# Editing a nanobody against a Kyrpidia thymidine kinase

The target is a thymidine kinase from the bacterium Kyrpidia, or possibly one domain of it. The binder is a 123-residue nanobody.

Target sequence: MKTVKAAMRPGTSILIVGAMGVGKTTTARVLEQNYGYRRYSLAEPIHRVVETAFPWLKDEAKSIRRTYLQRTGAFLRSFVPNPILRHAEAALENSTGPLVIDDGRTVEEAEWARERGMAVVVLTCEDDERRRRLLARDGALPGPIAFKDATEQEWTRVQAPRVDTTHLSPAEAALALLAAIDL

Starting nanobody: QVQLQESGGGLVQAGGSLRVSCAASGRSLSGYTMAWFRQAPGKEREFLAAMFRNGSPLYGDSVRGRFTISRDYAKNSVDLQLDGLRPEDTAVYYCAAIDARYFSIRPEMYDYWGQGTQVTVSS

This is the structural model for those sequences.
Amino acid sequence: MKTVKAAMRPGTSILIVGAMGVGKTTTARVLEQNYGYRRYSLAEPIHRVVETAFPWLKDEAKSIRRTYLQRTGAFLRSFVPNPILRHAEAALENSTGPLVIDDGRTVEEAEWARERGMAVVVLTCEDDERRRRLLARDGALPGPIAFKDATEQEWTRVQAPRVDTTHLSPAEAALALLAAIDL
Amino acid sequence: QVQLQESGGGLVQAGGSLRVSCAASGRSLSGYTMAWFRQAPGKEREFLAAMFRNGSPLYGDSVRGRFTISRDYAKNSVDLQLDGLRPEDTAVYYCAAIDARYFSIRPEMYDYWGQGTQVTVSS
């Protein structure tokens, strides 16, 4: 009991914000495996639509699948209210324990999370290490423009505690994240 | 701006203990994440321990179980208790601070540094 809840009240859900390659998902897995969190992805409804509507894409190149995901996401976000956040809200309401959402990117998402009493934490990582992680994960790097793209930099405007994951193990990142939440 | 001054270094025999202290002036420690690093000759600075604003510690792998970080608000100081010292712990020990909203184990991320205190562990 005492070791798991050092920084937070029980049941506080978390939004992790950060650019690609900072370790959001690996940190969230530790929270799920060791701290009683359940992972949820904002992109989940997008993936479900794509997998249902375009099942043949499972055999296509990763870049082609990414295009369909991007277009489907844009389509879903064109509705008011935003169905991506409506699905996330339902996941929060239906969860019996705290959630960790591992793919936060925007100021809107951070504000949404705060309005629901969630904690928001930004993960950062030095650019060379992010490149290394992305190469190891994907076998290729995004281009320099995509890597530094404005949409990959929107996290810089999110006002929340920041944990630099450079040279941290996932377990260390999870501990630092939990300590930082008590802001 | 916060100013940091380390003290408490010295010579100690292997297996012994020492307490190094980081006194802060100009600002309260409550606004900062405080960290201890060390640097042996010819090596890069190594993260040892951090104290978050909320009082939680985090330890580097090489010192976990042997070193203990603590905070004293009355003295506005952060101390590192060094137990079970070994000759390889010989180094200059540095205190560092960054805004409380931030954490890193990378030395280059810290804005404020002390001048260091020498710890020497004899065989």
């Amino acid at each position: 009991m005492k070791t798991v809840k050092a920084a937070m009240r029980p049941g506080t859900s978390i939004l992790i914000v950060g650019a690609m390659g900072v370790g959001k998902t690996t940190t969230a897995r530790v929270l799920e495996q060791n701290y009683g969190y359940r992972r949820y992805s904002l992109a989940e409804p997008i993936h479900r639509v794509v997998e249902t509507a375009f099942p043949w894409l499972k055999d296509e190149a990763k870049s082609i699948r990414r295009t369909y995901l991007q277009r489907t996401g844009a389509f879903l976000r064109s509705f008011v209210p935003n169905p991506i956040l409506r699905h996330a809200e339902a996941a929060l309401e239906n969860s019996t324990g705290p959630l960790v959402i591992d793919d936060g990117r925007t100021v809107e998402e951070a504000e949404w999370a705060r309005e629901r009493g969630m904690a928001v934490v930004v993960l950062t990582c030095e650019d060379d290490e992010r490149r290394r992680r992305l190469l190891a994960r994907d076998g290729a790097l995004p281009g320099p423009i995509a890597f530094k793209d404005a949409t990959e930099q929107e996290w810089t405007r999110v006002q929340a505690p920041r944990v630099d994951t450079t040279h941290l193990s996932p377990a260390e990142a999870a501990l630092a994240l939990l300590a930082a939440i008590d802001l | 701006q916060v100013q940091l001054q380390e003290s408490g270094g010295g010579l100690v025999q292997a297996g012994g203990s020492l307490r190094v202290s980081c006194a802060a002036s100009g600002r309260s420690l409550s606004g900062y994440t405080m960290a201890w690093f060390r640097q042996a000759p010819g090596k890069e600075r190594e993260f040892l321990a951090a104290m978050f604003r909320n009082g939680s510690p985090l330890y580097g792998d090489s010192v976990r179980g042997r070193f203990t970080i603590s905070r004293d608000y009355a003295k506005n100081s952060v101390d590192l208790q060094l137990d079970g010292l070994r000759p390889e712990d010989t180094a200059v020990y540095y205190c560092a601070a960054i805004d409380a909203r931030y954490f890193s184990i990378r030395p280059e991320m810290y804005d404020y540094w002390g001048q260091g205190t020498q710890v020497t562990v004899s065989s």

The site lies mostly near the target's C-terminus: a strand from Arg162 to Asp164, the loops on either side, and a helix carrying Glu172, Ala176 and Ala179. The nanobody meets it mainly through two loops, CDR2 and CDR3. Numbering is sequential along each chain.

All structures here are computed, as is every judgment that binding rises, falls or holds. Each mutant is built on the running best and compared with it.

## 1. Ile105Glu

Problem: Ile105, in the nanobody's CDR3, rests against the target's His167 and Leu168. Is predicted binding tighter or looser after Ile105Glu?

Solution: Much looser, with no reliable model of the complex. Glutamate probably pays a price for bringing a negative charge up against the nonpolar Leu168.

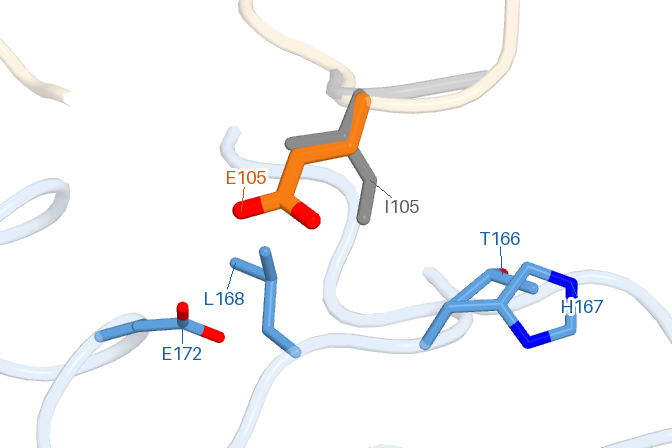
Ile105Glu overlaid on the earlier pose near target His167 and Leu168, with the old side chain gray, the new one orange and target residues blue. Each close-up shows one of several predicted models, with close polar atoms joined by dashes; the text follows the consensus of the predictions, so the two can differ.

## 2. Phe52Leu + Phe103Leu

Problem: Phe52, in CDR2, covers target Ala176 and Ala179. Phe103, in CDR3, touches Leu168 and Ala176 and forms backbone hydrogen bonds with Arg162 and Asp164. Does Phe52Leu + Phe103Leu enhance predicted affinity?

Solution: No, it is greatly diminished, and the binding mode becomes uncertain. Two leucines may leave too little bulk over the small alanines, though this mutant cannot separate the edits.

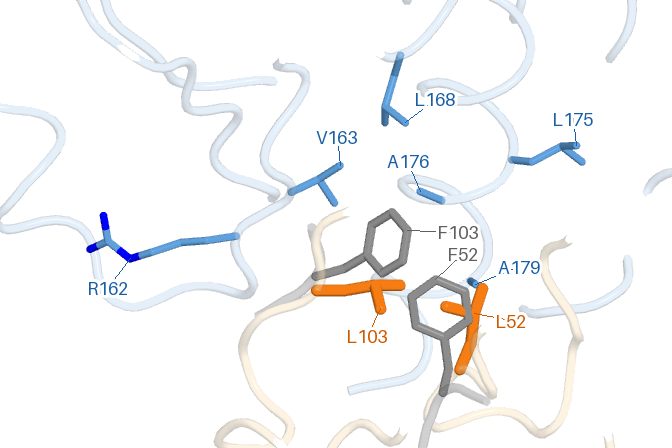
Phe52Leu + Phe103Leu overlaid on the earlier pose near target Leu168, Ala176 and Ala179.

## 3. Asn54Asp

Problem: Asn54, in CDR2, hydrogen-bonds to target Asp182 and the backbone of Ala179. Assess whether Asn54Asp is likely to gain or lose affinity.

Solution: It is predicted to lose a great deal, and no convincing pose emerges. Aspartate keeps the shape but cannot donate hydrogen bonds as the amide does, and it likely repels Asp182.

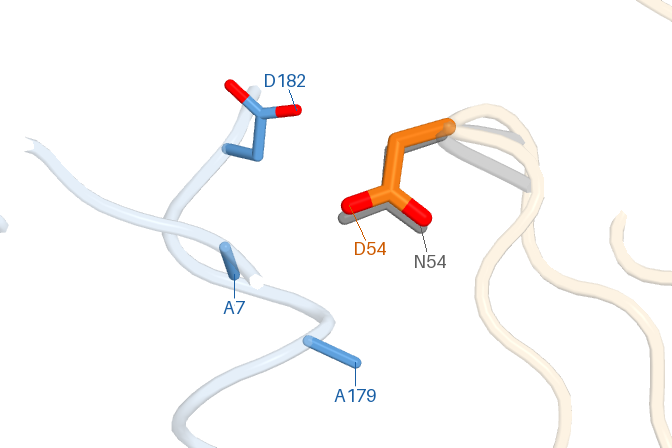
Asn54Asp overlaid on the earlier pose near target Ala179 and Asp182.

## 4. Asn54Thr + Tyr102Leu

Problem: Asn54 bonds to target Ala179 and Asp182, while Tyr102, in CDR3, lies against Arg162. Where should Asn54Thr + Tyr102Leu rank against the running best in predicted binding?

Solution: Far below, without a dependable placement. Threonine may not reach both of asparagine's partners, and leucine offers the arginine no aromatic face. Either or both could matter.

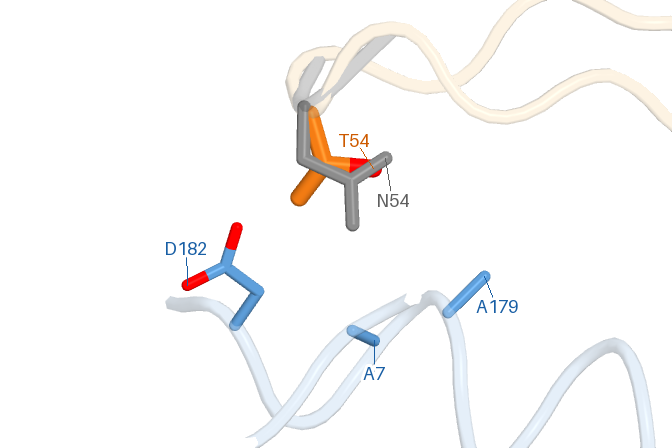
The Asn54Thr edit overlaid on the earlier pose near target Ala179 and Asp182.

## 5. Phe52Tyr + Phe103Trp

Problem: The nanobody's two phenylalanines share target Ala176, with Phe52 also touching Ala179 and Phe103 touching Leu168. Is modelled binding tighter or looser after Phe52Tyr + Phe103Trp?

Solution: Far looser, and the docking is unresolved. Both replacements add bulk and a polar group, which this nonpolar patch may not accommodate. Their separate effects are unknown.

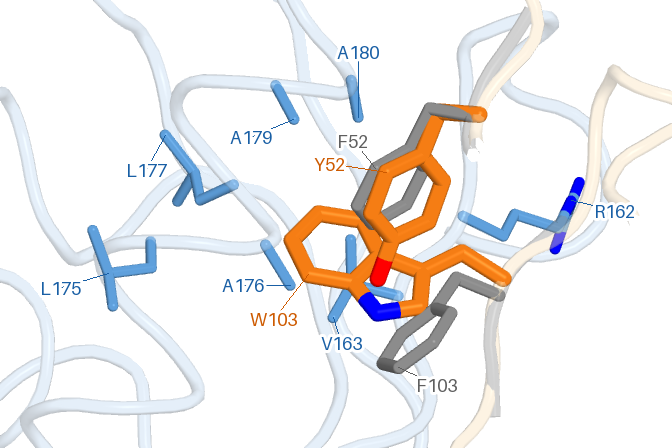
Phe52Tyr + Phe103Trp overlaid on the earlier pose near target Val163, Ala176 and Ala179.

## 6. Phe52Leu

Problem: Phe52 sits over target Ala176 and Ala179. Does Phe52Leu alone enhance predicted affinity?

Solution: No, it is comparable, so the starting design remains the running best. Leucine touches both alanines, but the pose shifts. Nanobody Arg53 gains hydrogen bonds to the backbone of target Ala179 and Ala180, while nanobody Leu58 loses Leu175 and Phe103 loses Ala176. These changes may roughly cancel. Mutant 2's collapse therefore seems to require Phe103Leu, alone or in combination.

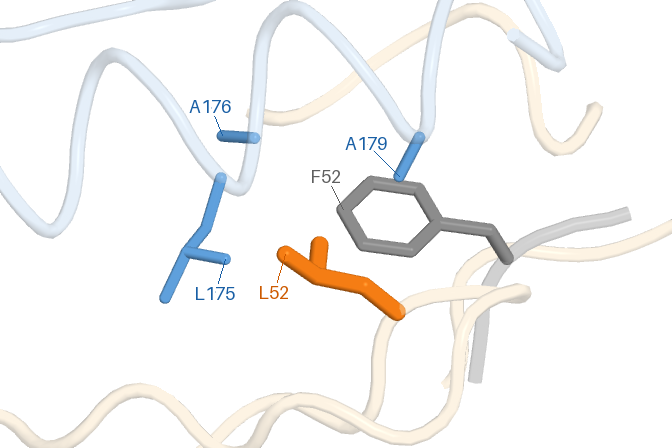
Phe52Leu beside target Leu175, Ala176 and Ala179.

## 7. Arg101Val

Problem: Arg101, in CDR3, touches target Leu183 and shares a backbone hydrogen bond with Arg162. Is Arg101Val likely to gain or lose affinity?

Solution: It is predicted to gain, and becomes the running best. Valine keeps the backbone bond and trades Leu183 for Pro161. A nonpolar side chain plausibly suits the proline ring, and no salt bridge is given up.

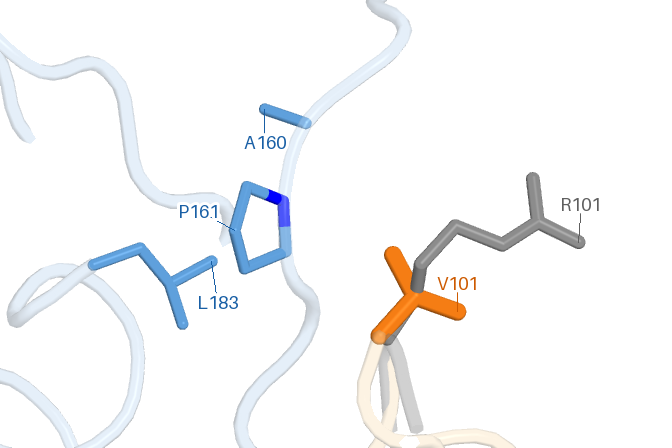
Arg101Val with target Ala160, Pro161 and Leu183.

## 8. Arg106Lys

Problem: Arg106, in CDR3, forms a salt bridge with target Asp164 and contacts Glu126, Thr166 and His167. How should Arg106Lys rank in computed binding?

Solution: Far below the running best, with no trustworthy pose. Lysine keeps the charge, so arginine's broad, flat tip and its several hydrogen-bond donors probably matter too.

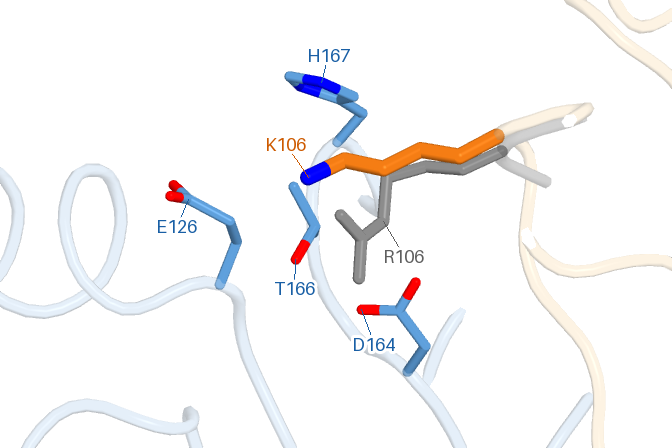
Arg106Lys overlaid on the earlier pose near target Glu126, Asp164, Thr166 and His167.

## 9. Val101Ile + Arg106Leu

Problem: Val101 touches target Pro161, and Arg106 pairs with Asp164. Is predicted binding tighter or looser after Val101Ile + Arg106Leu?

Solution: Much looser, and the complex is poorly defined. Leucine cannot form the salt bridge, making it the likelier cause given the lysine result, but Val101Ile is never tested alone.

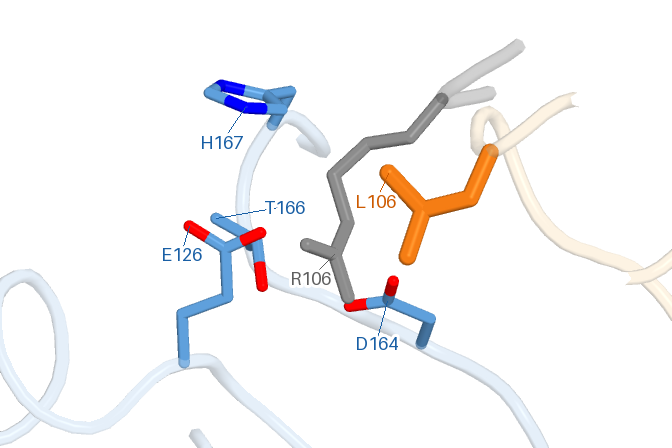
The Arg106Leu edit with target Glu126, Asp164, Thr166 and His167.

## 10. Ser104Tyr

Problem: Ser104, in CDR3, nestles against target Asp164 and hydrogen-bonds to it. Does Ser104Tyr enhance modelled affinity?

Solution: No, it falls sharply, leaving no credible pose. Tyrosine also has a hydroxyl, but carries it beyond a large ring that probably cannot fit so close to the strand.

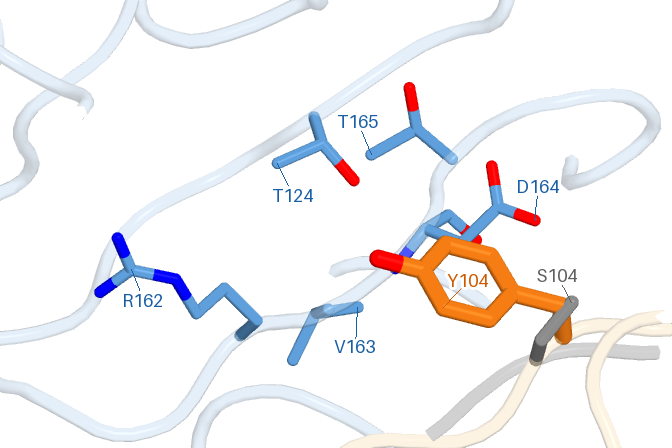
Ser104Tyr overlaid on the earlier pose near target Arg162, Asp164 and Thr165.

## 11. Tyr102Asp

Problem: Tyr102 leans on target Arg162. Assess whether Tyr102Asp is likely to gain or lose affinity.

Solution: It is predicted to lose. Aspartate hydrogen-bonds to the backbone of Arg162 but forms no salt bridge, and nanobody Arg106 loses touch with target His167. The ring's packing appears to be worth more than an opposite charge.

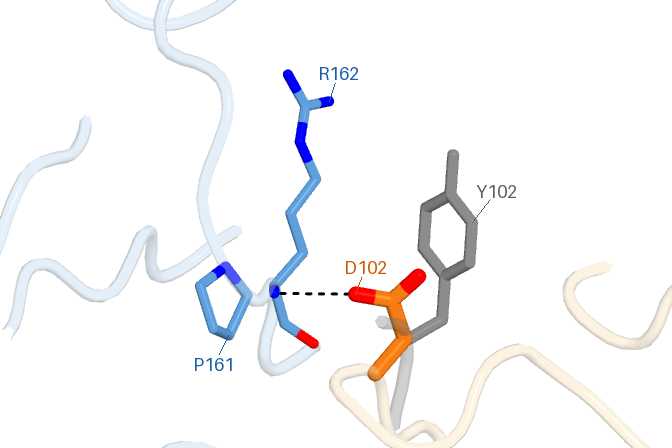
Tyr102Asp beside target Pro161 and Arg162.

## 12. Asn54Asp + Ile105Val

Problem: Asn54 now touches target Ala179 and hydrogen-bonds to Asp182, while Ile105 contacts His167 and Leu168. Where should Asn54Asp + Ile105Val rank in predicted binding?

Solution: Far below the running best, with its placement in doubt. Asn54Asp did as badly alone on the starting design, so it may explain the drop, and we learn little about valine.

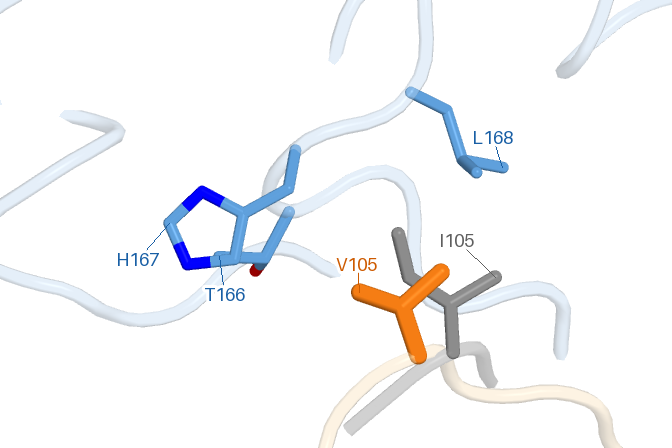
The Ile105Val edit overlaid on the earlier pose near target Thr166, His167 and Leu168.

## 13. Ile105Asn

Problem: Ile105 offers target His167 and Leu168 a purely nonpolar surface. Is computed binding tighter or looser after Ile105Asn?

Solution: Tighter, so Asn105 joins Val101 in the running best. Asparagine keeps both contacts and adds a hydrogen bond to the backbone of His167. Nanobody Asn54 also regains its bond to the backbone of target Ala179. Unlike glutamate, the short, neutral amide can donate a hydrogen bond without burying a charge, which may explain the difference.

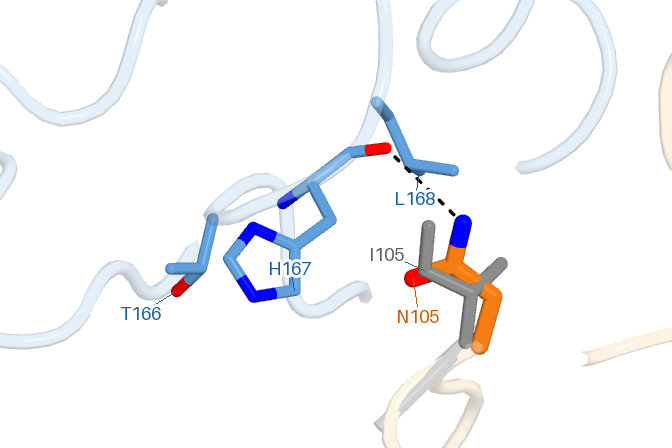
Ile105Asn with target Thr166, His167 and Leu168.

## 14. Phe52Leu

Problem: Phe52 still covers target Ala176 and Ala179. Does Phe52Leu enhance predicted affinity now that the nanobody carries Val101 and Asn105?

Solution: No, it is greatly diminished, and no reliable pose is found. The contacts do not explain why this edit was neutral before. Perhaps the altered CDR3 no longer permits the shift that accommodated leucine.

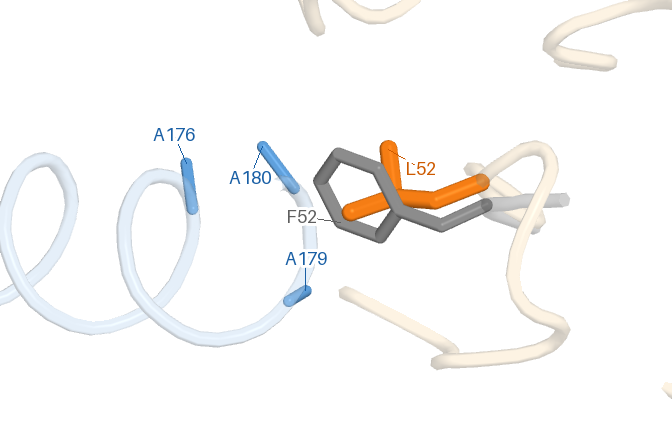
Phe52Leu overlaid on the earlier pose near target Ala176, Ala179 and Ala180.

## 15. Leu58Met + Val101Met

Problem: Leu58, in CDR2, touches target Leu175. In the current model, Val101 makes only its backbone bond with Arg162. Is Leu58Met + Val101Met likely to gain or lose affinity?

Solution: It is predicted to gain, and both edits enter the running best. Met58 contacts target Glu172 and Ala176 instead of Leu175, while Met101 keeps the backbone bond and reaches Ala160 and Pro161. Longer, flexible side chains may follow the surface better, though neither edit can take sole credit.

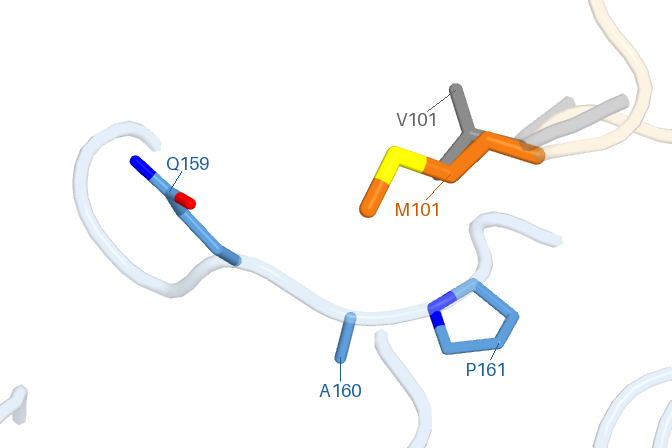
The Val101Met edit with target Gln159, Ala160 and Pro161.

## 16. Met101Ala

Problem: Met101 lies along target Ala160 and Pro161 and shares a backbone bond with Arg162. How should Met101Ala rank in modelled binding?

Solution: Below the running best, which keeps its methionine. The backbone bond survives but both packing contacts vanish, suggesting that the side chain's reach contributes.

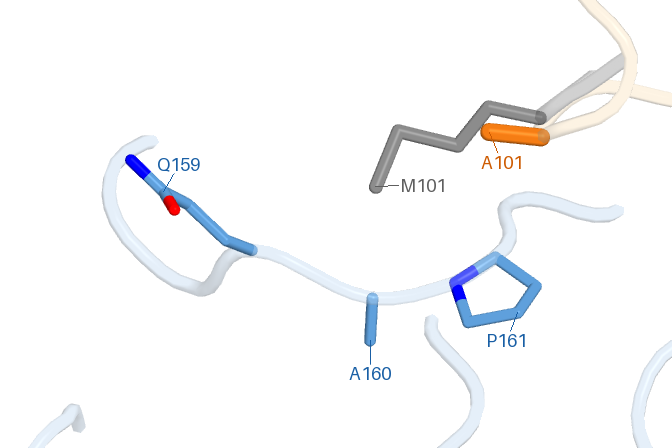
Met101Ala with target Gln159, Ala160 and Pro161.

## What this target wants

The best design overall is mutant 15, which differs from the start by Leu58Met + Arg101Met + Ile105Asn. It is predicted to bind far better, and its interface is modelled with confidence.

Final nanobody: QVQLQESGGGLVQAGGSLRVSCAASGRSLSGYTMAWFRQAPGKEREFLAAMFRNGSPMYGDSVRGRFTISRDYAKNSVDLQLDGLRPEDTAVYYCAAIDAMYFSNRPEMYDYWGQGTQVTVSS

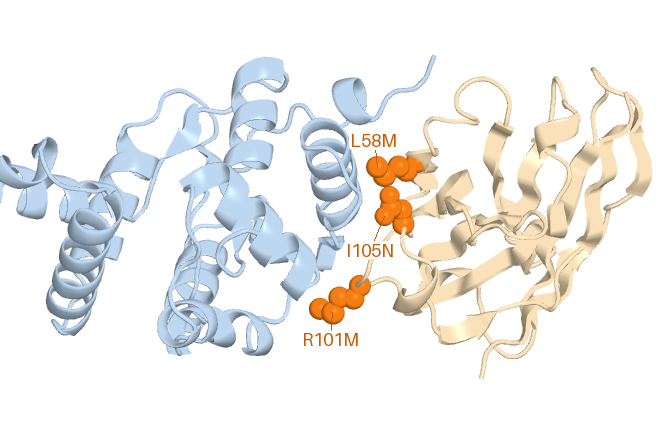
The final complex, with the target pale blue, the nanobody pale orange and side chains that differ from the start as orange spheres.

The predictions favor a CDR3 that pairs with the target's strand, through backbone bonds from positions 101 and 103 to Arg162 and Asp164. Position 101 does best with a nonpolar side chain long enough to reach Ala160 and Pro161. Tyr102 supplies a ring for Arg162, while the small Ser104 and the charged Arg106 both hold Asp164. At 105, a neutral amide bonding to the backbone of target His167 is preferred.

Along the target's helix, the models favor keeping nanobody Phe52 and Phe103 over the alanines, and Asn54 as a hydrogen-bond donor to Ala179 and Asp182. Met58 fits too, though it was tested only alongside another edit.

The predictions argue against acidic side chains at nanobody positions 54, 102 and 105, a bulky ring at 104, alanine at 101, and resizing both phenylalanines together. Even conservative swaps deserve caution: lysine does not stand in for Arg106, and leucine at 52 is tolerated in one background but not in another.